# Reading the interface between a minibinder and a PilZ domain protein

The target was a bacterial protein containing a PilZ domain, a fold known for its role in cyclic di-GMP signalling. The site addressed here was a patch of beta strands and an adjoining loop that led into a helix.

Target sequence: MEEKRKDRRMSLSAKLLIKNMNDDSVKAQEVEIEVLDVSKTGVGFICDTPLSIGAVYEAHLTIWNDETIHAFLKVVRIEQTKEERYMCGTIFMGLPEVNAKRIEIYEMINRINEK

Starting binder sequence: MEELRRFLRRFFTEREVEEALRILMEGIRRGETVEAFTIVDQRLYAKVSQYSEDPLMETVEESREMLRIVSRLEREQ

Co-folded model of the target and the binder:
């Protein structure tokens, strides 16, 4: 199976800035995450880094390889599925309505193309 | 709280500042900070949109600062 077939119109990539909100001197570290789902209310993803429930992280969501949404995600659920693999549920804090619409459109197109 | 009021005054009229403060502080008190922050953040975006050609990018920096202040206030209660 070729990776290219997963494919240009449906691609969503995301990076998470790991930053301690209690210590501004800590340099932010970018971590790529595997997005499982996205909606106007939040993002579900897998990462290899243990995050903290209740913590807020900055995310850069790139839709269709050219639109980047800057957003803040509060972690509300973490489940370790195996060693160094965490499934995280998050909700948006402060998502301007224009960005919420972009996400809704992406979600609708993604559902149509799943067939 | 004085830090948050000072921040809001950079964007809002006095009446708007008092309303935003009420929303944020009540949200923090009730454990509804996400909802309260989201309301005020949308209002911030609307204000920046009145004078900016790229309000999403310009608002991100301001939203980050507001989130820092609100998060600290939430922890202190």
């Amino acid at each position: 199976m070729e990776e290219k077939r997963k494919d240009r119109r449906m691609s969503l990539s995301a990076k998470l800035l790991i930053k301690n909100m209690n210590d501004d001197s800590v340099k932010a570290q970018e971590v790529e995450i595997e997005v499982l789902d996205v909606s106007k209310t939040g993002v579900g993803f897998i990462c290899d880094t243990p995050l903290s429930i209740g913590a807020v992280y900055e995310a850069h969501l790139t839709i269709w390889n050219d639109e980047t949404i800057h957003a803040f995600l509060k972690v509300v659920r973490i489940e370790q599925t195996k060693e160094e693999r965490y499934m995280c549920g998050t909700i948006f804090m402060g998502l301007p309505e224009v960005n919420a619409k972009r996400i809704e459109i992406y979600e609708m197109i993604n559902r149509i193309n799943e067939k | 709280m004085e830090e948050l009021r000072r921040f809001l005054r950079r964007f809002f009229t006095e009446r708007e500042v008092e309303e935003a403060l009420r929303i944020l502080m009540e949200g923090i008190r009730r454990g509804e900070t996400v909802e309260a922050f989201t309301i005020v953040d949308q209002r911030l975006y609307a204000k920046v949109s009145q004078y900016s050609e790229d309000p999403l990018m310009e608002t991100v920096e301001e939203s980050r600062e507001m989130l820092r202040i609100v998060s600290r206030l939430e922890r202190e209660q």

All structures and binding outcomes described here were computed predictions, not measurements.

The 77-residue binder met the target with two helices. Its helix 3 followed the target loop from Met93 to Pro96 and reached Glu97 and Val98 at the start of the target helix. Its helix 4 ran from that same corner across the strands, where the target presented Val56, Glu58, His70 and Phe72. Every edit was made in the binder, and each mutant was compared with the reference, meaning the best design up to that point.

## The rim of the loop and the salt bridge

The first mutant was Q42N+T59S. Binder Gln42 had made a hydrogen bond to the backbone of target Glu97, while Thr59 on helix 4 had no consistent partner. The pair was expected to be a much weaker binder than the starting design. It could not be placed reliably on the target, so its contacts offered no explanation, and neither edit could be blamed alone.

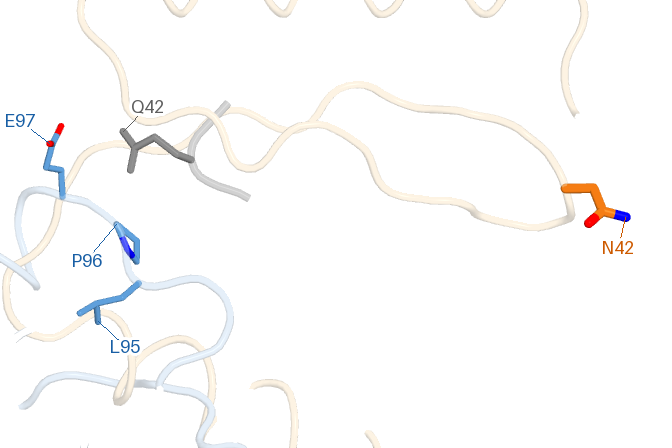
Q42N overlaid on the reference pose near target Leu95, Pro96 and Glu97, with the old side chain gray, the new one orange and target residues blue. Here and below, any dashes link polar atoms that lie close in one sampled model; the text follows the consensus of the predictions, so the two can differ.

Q42R+L56W changed the same glutamine along with binder Leu56, which had rested against target Pro96, Val98 and Asn99. A far weaker binder was predicted. Arg42 lay against target Glu97 and bonded to the Leu95 backbone instead, Trp56 only grazed target Thr68 and Asn99, and binder Met57 lost target His70. The indole was perhaps too large for the leucine's niche, although the arginine may also have contributed.

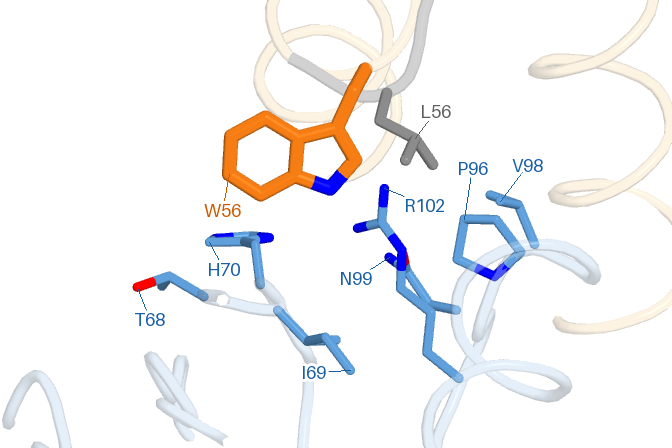
L56W among target Thr68, His70, Pro96, Val98 and Asn99.

R64H altered a helix 4 arginine that had formed a salt bridge with target Glu58 and leaned on Phe72. This mutant was expected to bind much more weakly, and no dependable pose emerged. Histidine is shorter and mostly uncharged, so it plausibly gave up contacts on which the starting interface relied.

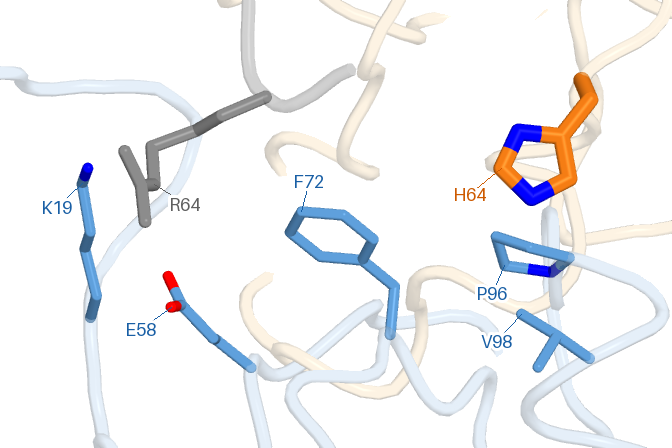
R64H superimposed on the reference pose, with target Lys19, Glu58 and Phe72.

R64I put a branched hydrocarbon in place of that arginine, beside target Glu58 and Phe72. Again the expectation was a much weaker binder, with no settled position on the target. Hydrophobicity alone apparently could not replace the arginine's reach and charge in this background.

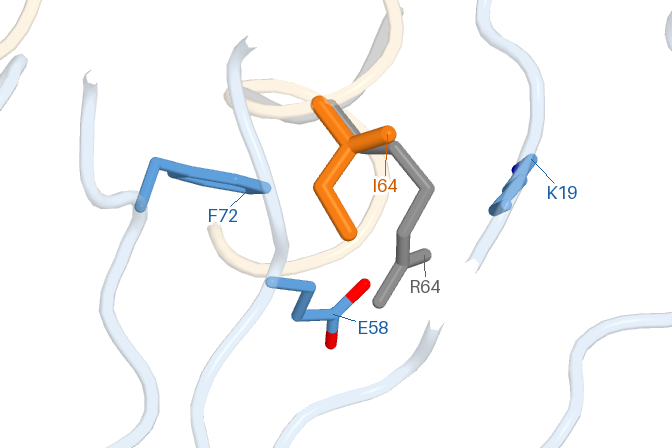
R64I laid onto the reference pose beside target Lys19, Glu58 and Phe72.

## Helix 3 along the loop

In D41Y+Y45V, binder Asp41 had touched target Gly94, and Tyr45, a turn further along, had covered target Pro96 and Val98. Predicted binding fell sharply. The mutant's placement was uncertain, so crowding at position 41 and lost coverage at position 45 remained possibilities that could not be separated.

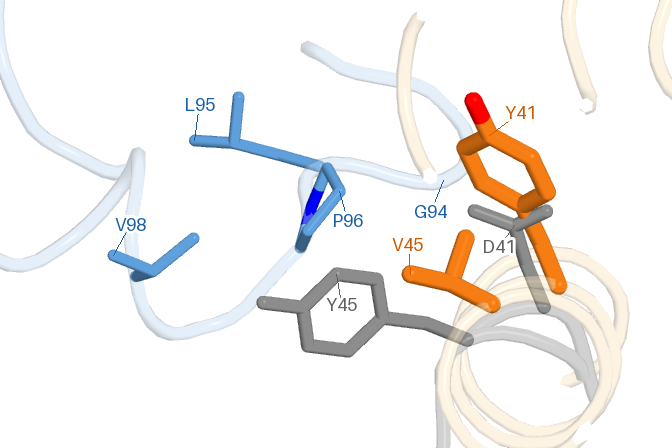
D41Y+Y45V with target Gly94, Leu95, Pro96 and Val98.

T33I+R68G involved two peripheral binder residues: Thr33 had only brushed target Met93, and Arg68 had made no lasting contact. The result was expected to be a far weaker binder, and it lacked a trustworthy pose. The old contacts did not explain so large a loss. Glycine's flexibility might have loosened helix 4, but that edit was not tested alone.

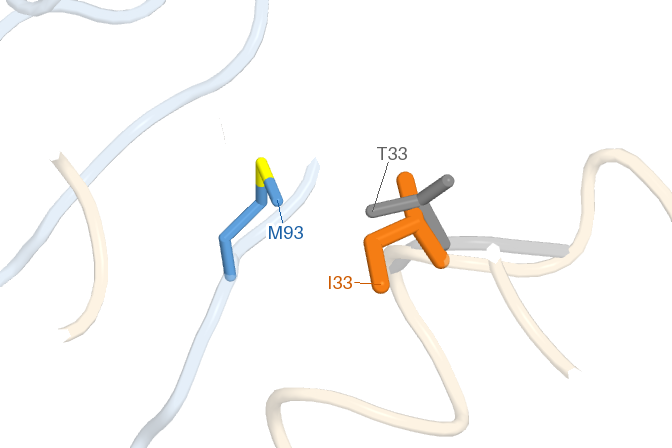
T33I next to target Met93.

## Helix 4 across the strands

V60F enlarged a helix 4 valine whose only partner had been target His70. This mutant was expected to be a much stronger binder, and it became the reference. Phe60 kept the contact with target His70 and extended to Glu58, Ala71 and Phe72. Its broad, flat ring probably covered strand surface that valine was too short to reach. As the sole edit, it could take the credit.

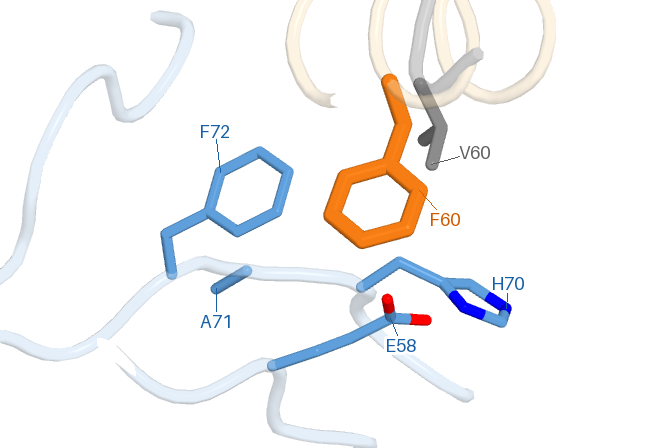
V60F with target Glu58, His70, Ala71 and Phe72.

With Phe60 carried forward, S71L replaced a small binder serine that had lightly touched target Met21. The prediction was for much weaker binding, and no reliable complex was obtained. Leucine may have needed more room than this edge offered, since a light contact does not necessarily mean there is a cavity to fill.

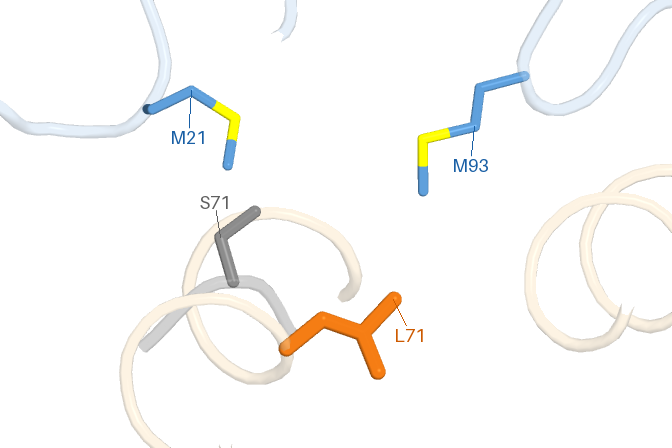
S71L overlaid on the reference pose near target Met21 and Met93.

F60T+S71I changed the same serine near target Met21, together with the ring that had spanned target Glu58, His70, Ala71 and Phe72. It too was expected to be a far weaker binder, and its position was unresolved. Both a small residue at 60 and added bulk at 71 were plausible causes, given the two preceding mutants.

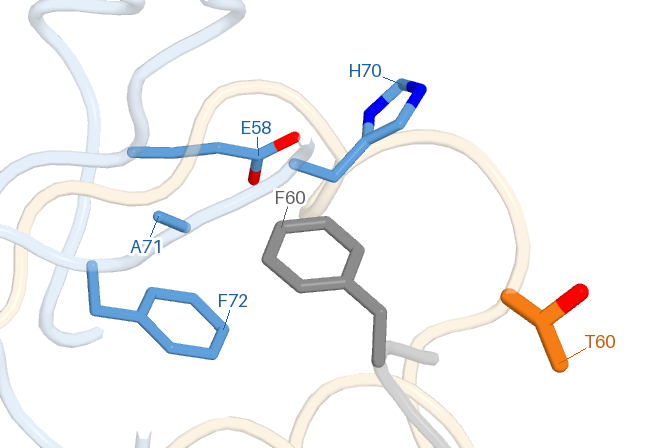
F60T superimposed on the reference pose, facing target Glu58, His70, Ala71 and Phe72.

Y45F+F60Y removed a hydroxyl from the binder ring over target Pro96 and Val98 and added one to the ring over the strands. Expected binding was about the same, so the reference stayed. Phe45 retained both partners. Tyr60 lay on target His70, Ala71 and Phe72 and hydrogen-bonded to Glu58, against which binder Arg64 now also packed. The rings seemed to matter more than their hydroxyls, though opposing effects could have cancelled.

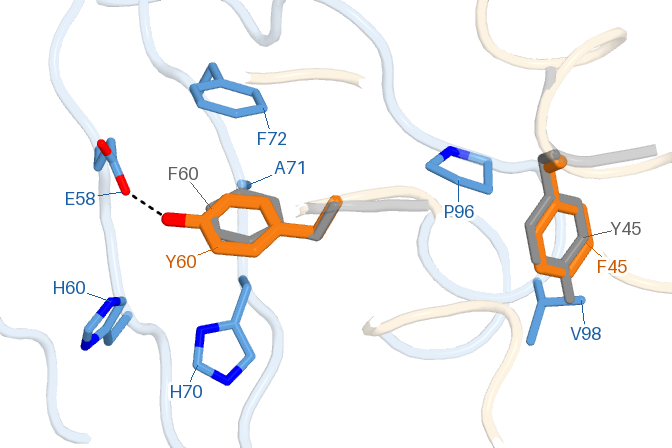
Y45F+F60Y with target Glu58, His70, Phe72, Pro96 and Val98.

## Around target Met93 and Gly94

T33L+D41V made two polar binder residues hydrophobic, one that had skimmed target Met93 and one that had sat against Gly94. The mutant was expected to be a stronger binder, and both edits joined V60F in the reference. Leu33 now packed against target Met93, while Val41 stayed on Gly94. Binder Gln42 gained packing with target Glu97, although Tyr45 lost target Pro96. Better coverage of the methionine and less charge to desolvate beside the loop were both reasonable explanations, and their shares were unknown.

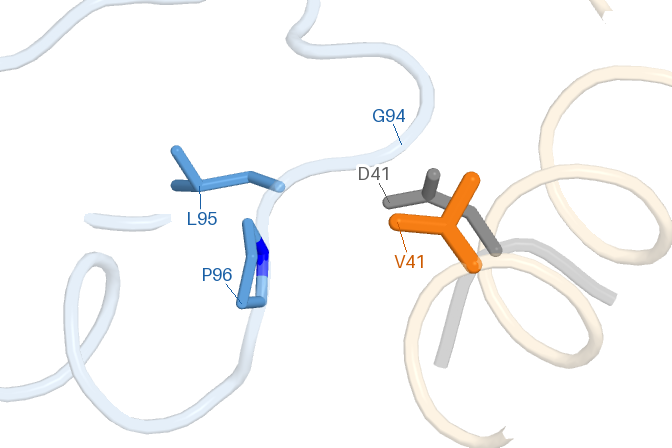
D41V beside target Gly94, Leu95 and Pro96.

Q42N, now on its own, shortened the binder glutamine that had lain against target Glu97 and bonded to its backbone. Predicted binding was essentially unchanged, and the edit was not kept. Asn42 preserved the hydrogen bond and touched target Pro96, suggesting that either amide could serve. The earlier loss with Q42N+T59S might therefore have reflected T59S or the different background.

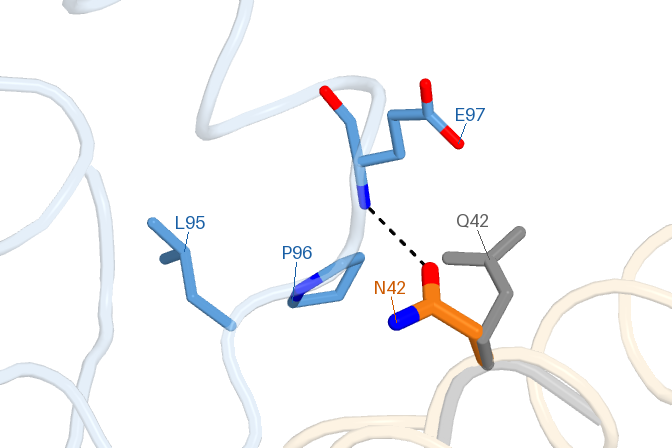
Q42N with target Leu95, Pro96 and Glu97.

V41F introduced a ring where the binder's valine had met target Gly94. A weaker binder was expected. Phe41 reached target Pro96 as well as Gly94, but binder Leu33, Gln42 and Leu56 lost their packing against target Met93, Glu97 and Asn99, respectively. Glycine has no side chain and lets a helix approach closely, so the ring may have acted as a wedge.

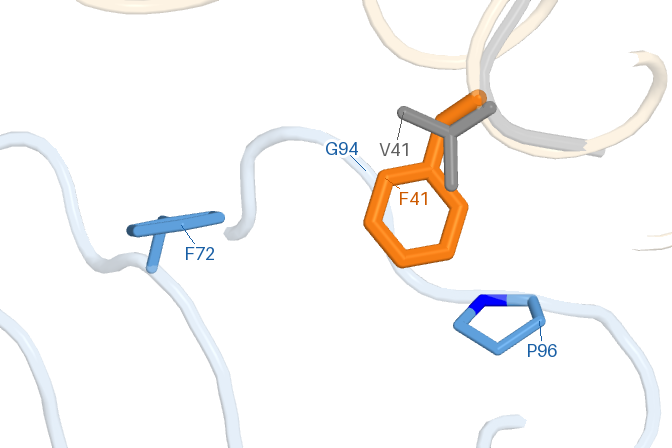
V41F near target Phe72, Gly94 and Pro96.

F37W enlarged the binder ring that had covered target Met93 and Gly94. This mutant was also expected to bind more weakly than the reference. Trp37 held only Met93, while binder Val34 lost that methionine and binder Thr38 no longer packed against Gly94. The larger indole probably disturbed the close fit of its neighbours around the loop.

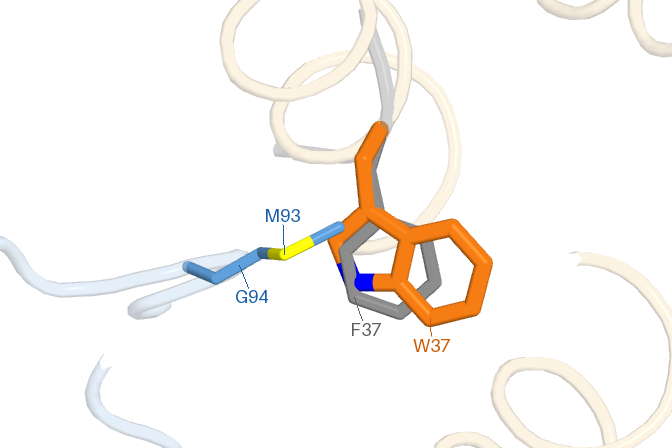
F37W beside target Met93 and Gly94.

## Where both helices met the target

V34P+L67P placed a proline in each contacting helix. Binder Val34 had touched target Ile91 and Met93, and Leu67 had touched target Val56, Phe72 and Met93. The mutant was expected to be a much weaker binder. Both prolines lost Met93 while keeping their other partners, and binder Arg64 came off target Phe72. A new salt bridge from binder Glu74 to target Lys74 did not compensate. Proline lacks the backbone NH that a helix uses for hydrogen bonding, so distortion was a likely contributor.

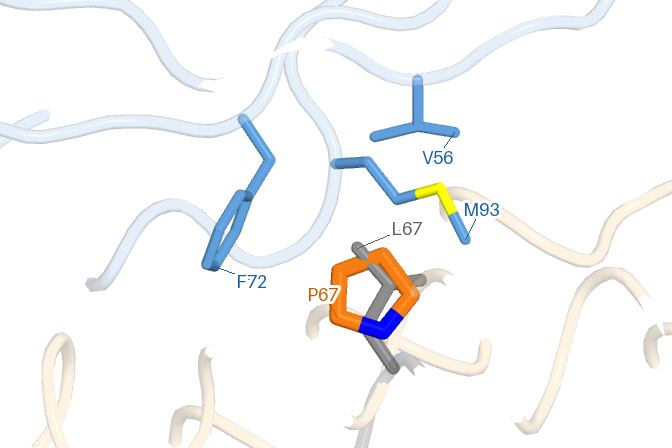
L67P with target Val56, Phe72 and Met93.

V41Y+F60R replaced the binder valine on target Gly94 and the phenylalanine on target Glu58, His70, Ala71 and Phe72. Binding was predicted to weaken greatly. Arg60 formed a salt bridge with target Glu58 and a hydrogen bond to His70, but left Ala71 and Phe72. Tyr41 touched target Phe72, Gly94 and Pro96. Meanwhile binder Leu33 lost target Met93, and Gln42 moved from target Glu97 to the Leu95 backbone. The new polar bonds apparently could not offset the lost ring packing, the bulk at 41, or both.

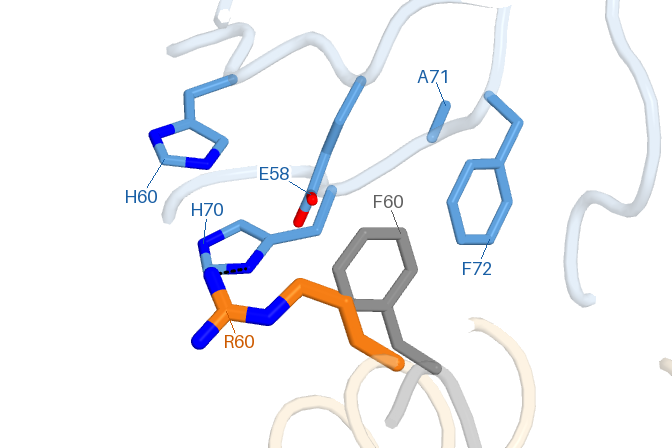
F60R facing target Glu58, His60, His70, Ala71 and Phe72.

F37L+Q42K exchanged the binder ring over target Met93 and Gly94 and the amide bonded to the Glu97 backbone. A far weaker binder was the expected result. Leu37 scarcely reached the loop, and Lys42 formed a salt bridge with target Glu97 in place of the backbone bond. Binder Thr38 lost both its bond and its packing with target Gly94. Binder Val41 gained target Pro96, but Arg64 came near the like charge of target Lys19. A looser hold on the loop probably outweighed the added charge pair.

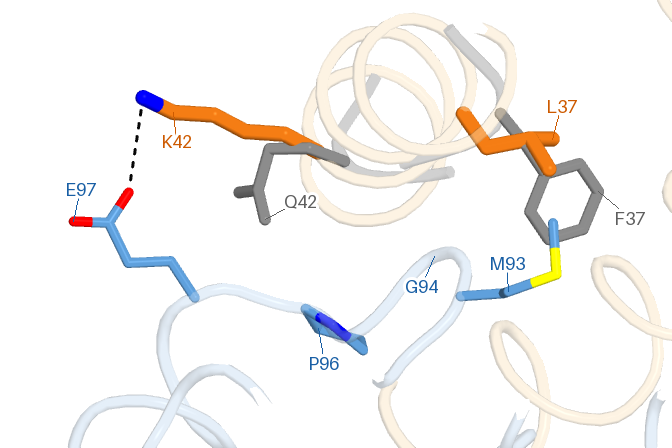
F37L+Q42K along target Met93, Gly94, Pro96 and Glu97.

T38L+Q42P changed the binder residues that had hydrogen-bonded to the target backbone, Thr38 at Gly94 and Gln42 at Glu97. This mutant was expected to bind far more weakly. Leu38 only brushed Gly94, and Pro42 had no stable partner. Binder Leu33 and Leu67 lost target Met93, and Phe37 lost target Gly94, although binder Val34 and Tyr45 picked up target Lys74 and Pro96, respectively. Neither new side chain could form a hydrogen bond, and proline may also have bent helix 3.

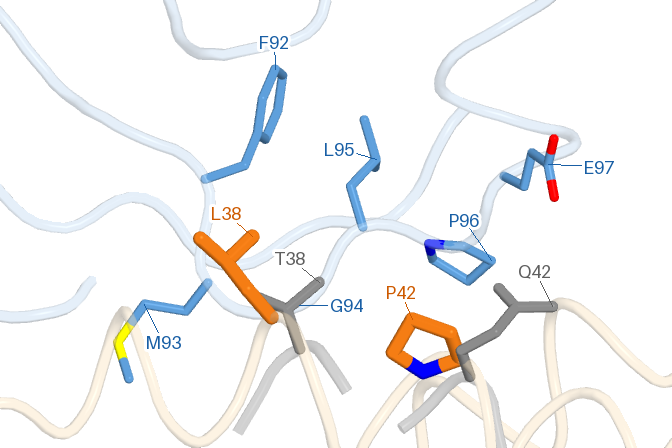
T38L+Q42P beside the target stretch from Phe92 to Glu97.

R64T shortened the binder arginine that had paired with target Glu58 and rested on Phe72. The mutant was expected to be a comparable binder, and the reference was retained. Thr64 only grazed target Lys19 and Phe72, while binder Arg75 gained a hydrogen bond to target Asn22. The contrast with R64H and R64I suggested that the salt bridge mattered less once Phe60, Leu33 and Val41 were present. However, threonine was never tried in the starting design, and the new bond may have helped.

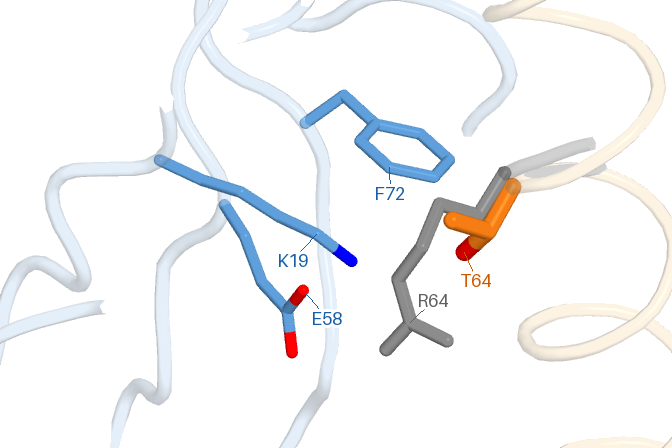
R64T near target Lys19, Glu58 and Phe72.

## The interface as a whole

The best design overall carried T33L+D41V+V60F. It was expected to be a much stronger binder than the start, and its interface was modelled with confidence.

Final binder sequence: MEELRRFLRRFFTEREVEEALRILMEGIRRGELVEAFTIVVQRLYAKVSQYSEDPLMETFEESREMLRIVSRLEREQ

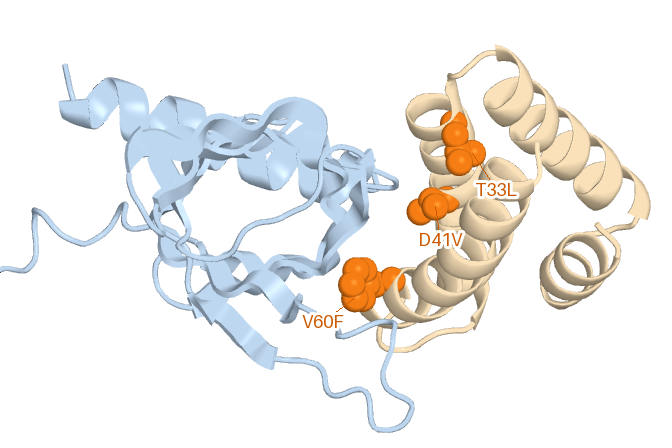
The whole final complex, with the target pale blue, the binder pale orange and the side chains of T33L+D41V+V60F as orange spheres.

On the target's strands, the predictions favored an aromatic ring at binder position 60, lying across target His70, Ala71 and Phe72. Phenylalanine gave the clearest gain, and tyrosine appeared to serve as well. Around target Met93 and Gly94, they favored a close hydrophobic fit from binder Leu33, Val34, Phe37 and Leu67, with a compact residue such as valine at 41. Binder Thr38 and an amide at 42 supplied hydrogen bonds to the target backbone, while a ring at 45 and Leu56 covered the start of the target helix. Binder Arg64 suited target Glu58, although its importance seemed to depend on the rest of the interface.

The predictions disfavored aromatic bulk at binder position 41, tryptophan at 37 and a larger hydrophobic residue at 71. Mutants with proline or glycine in the contacting helices, tryptophan at 56 or a positive charge at 42 or 60 also fared poorly, though always alongside another edit. A new salt bridge did not rescue predicted binding in any mutant whose fit around the loop had slipped.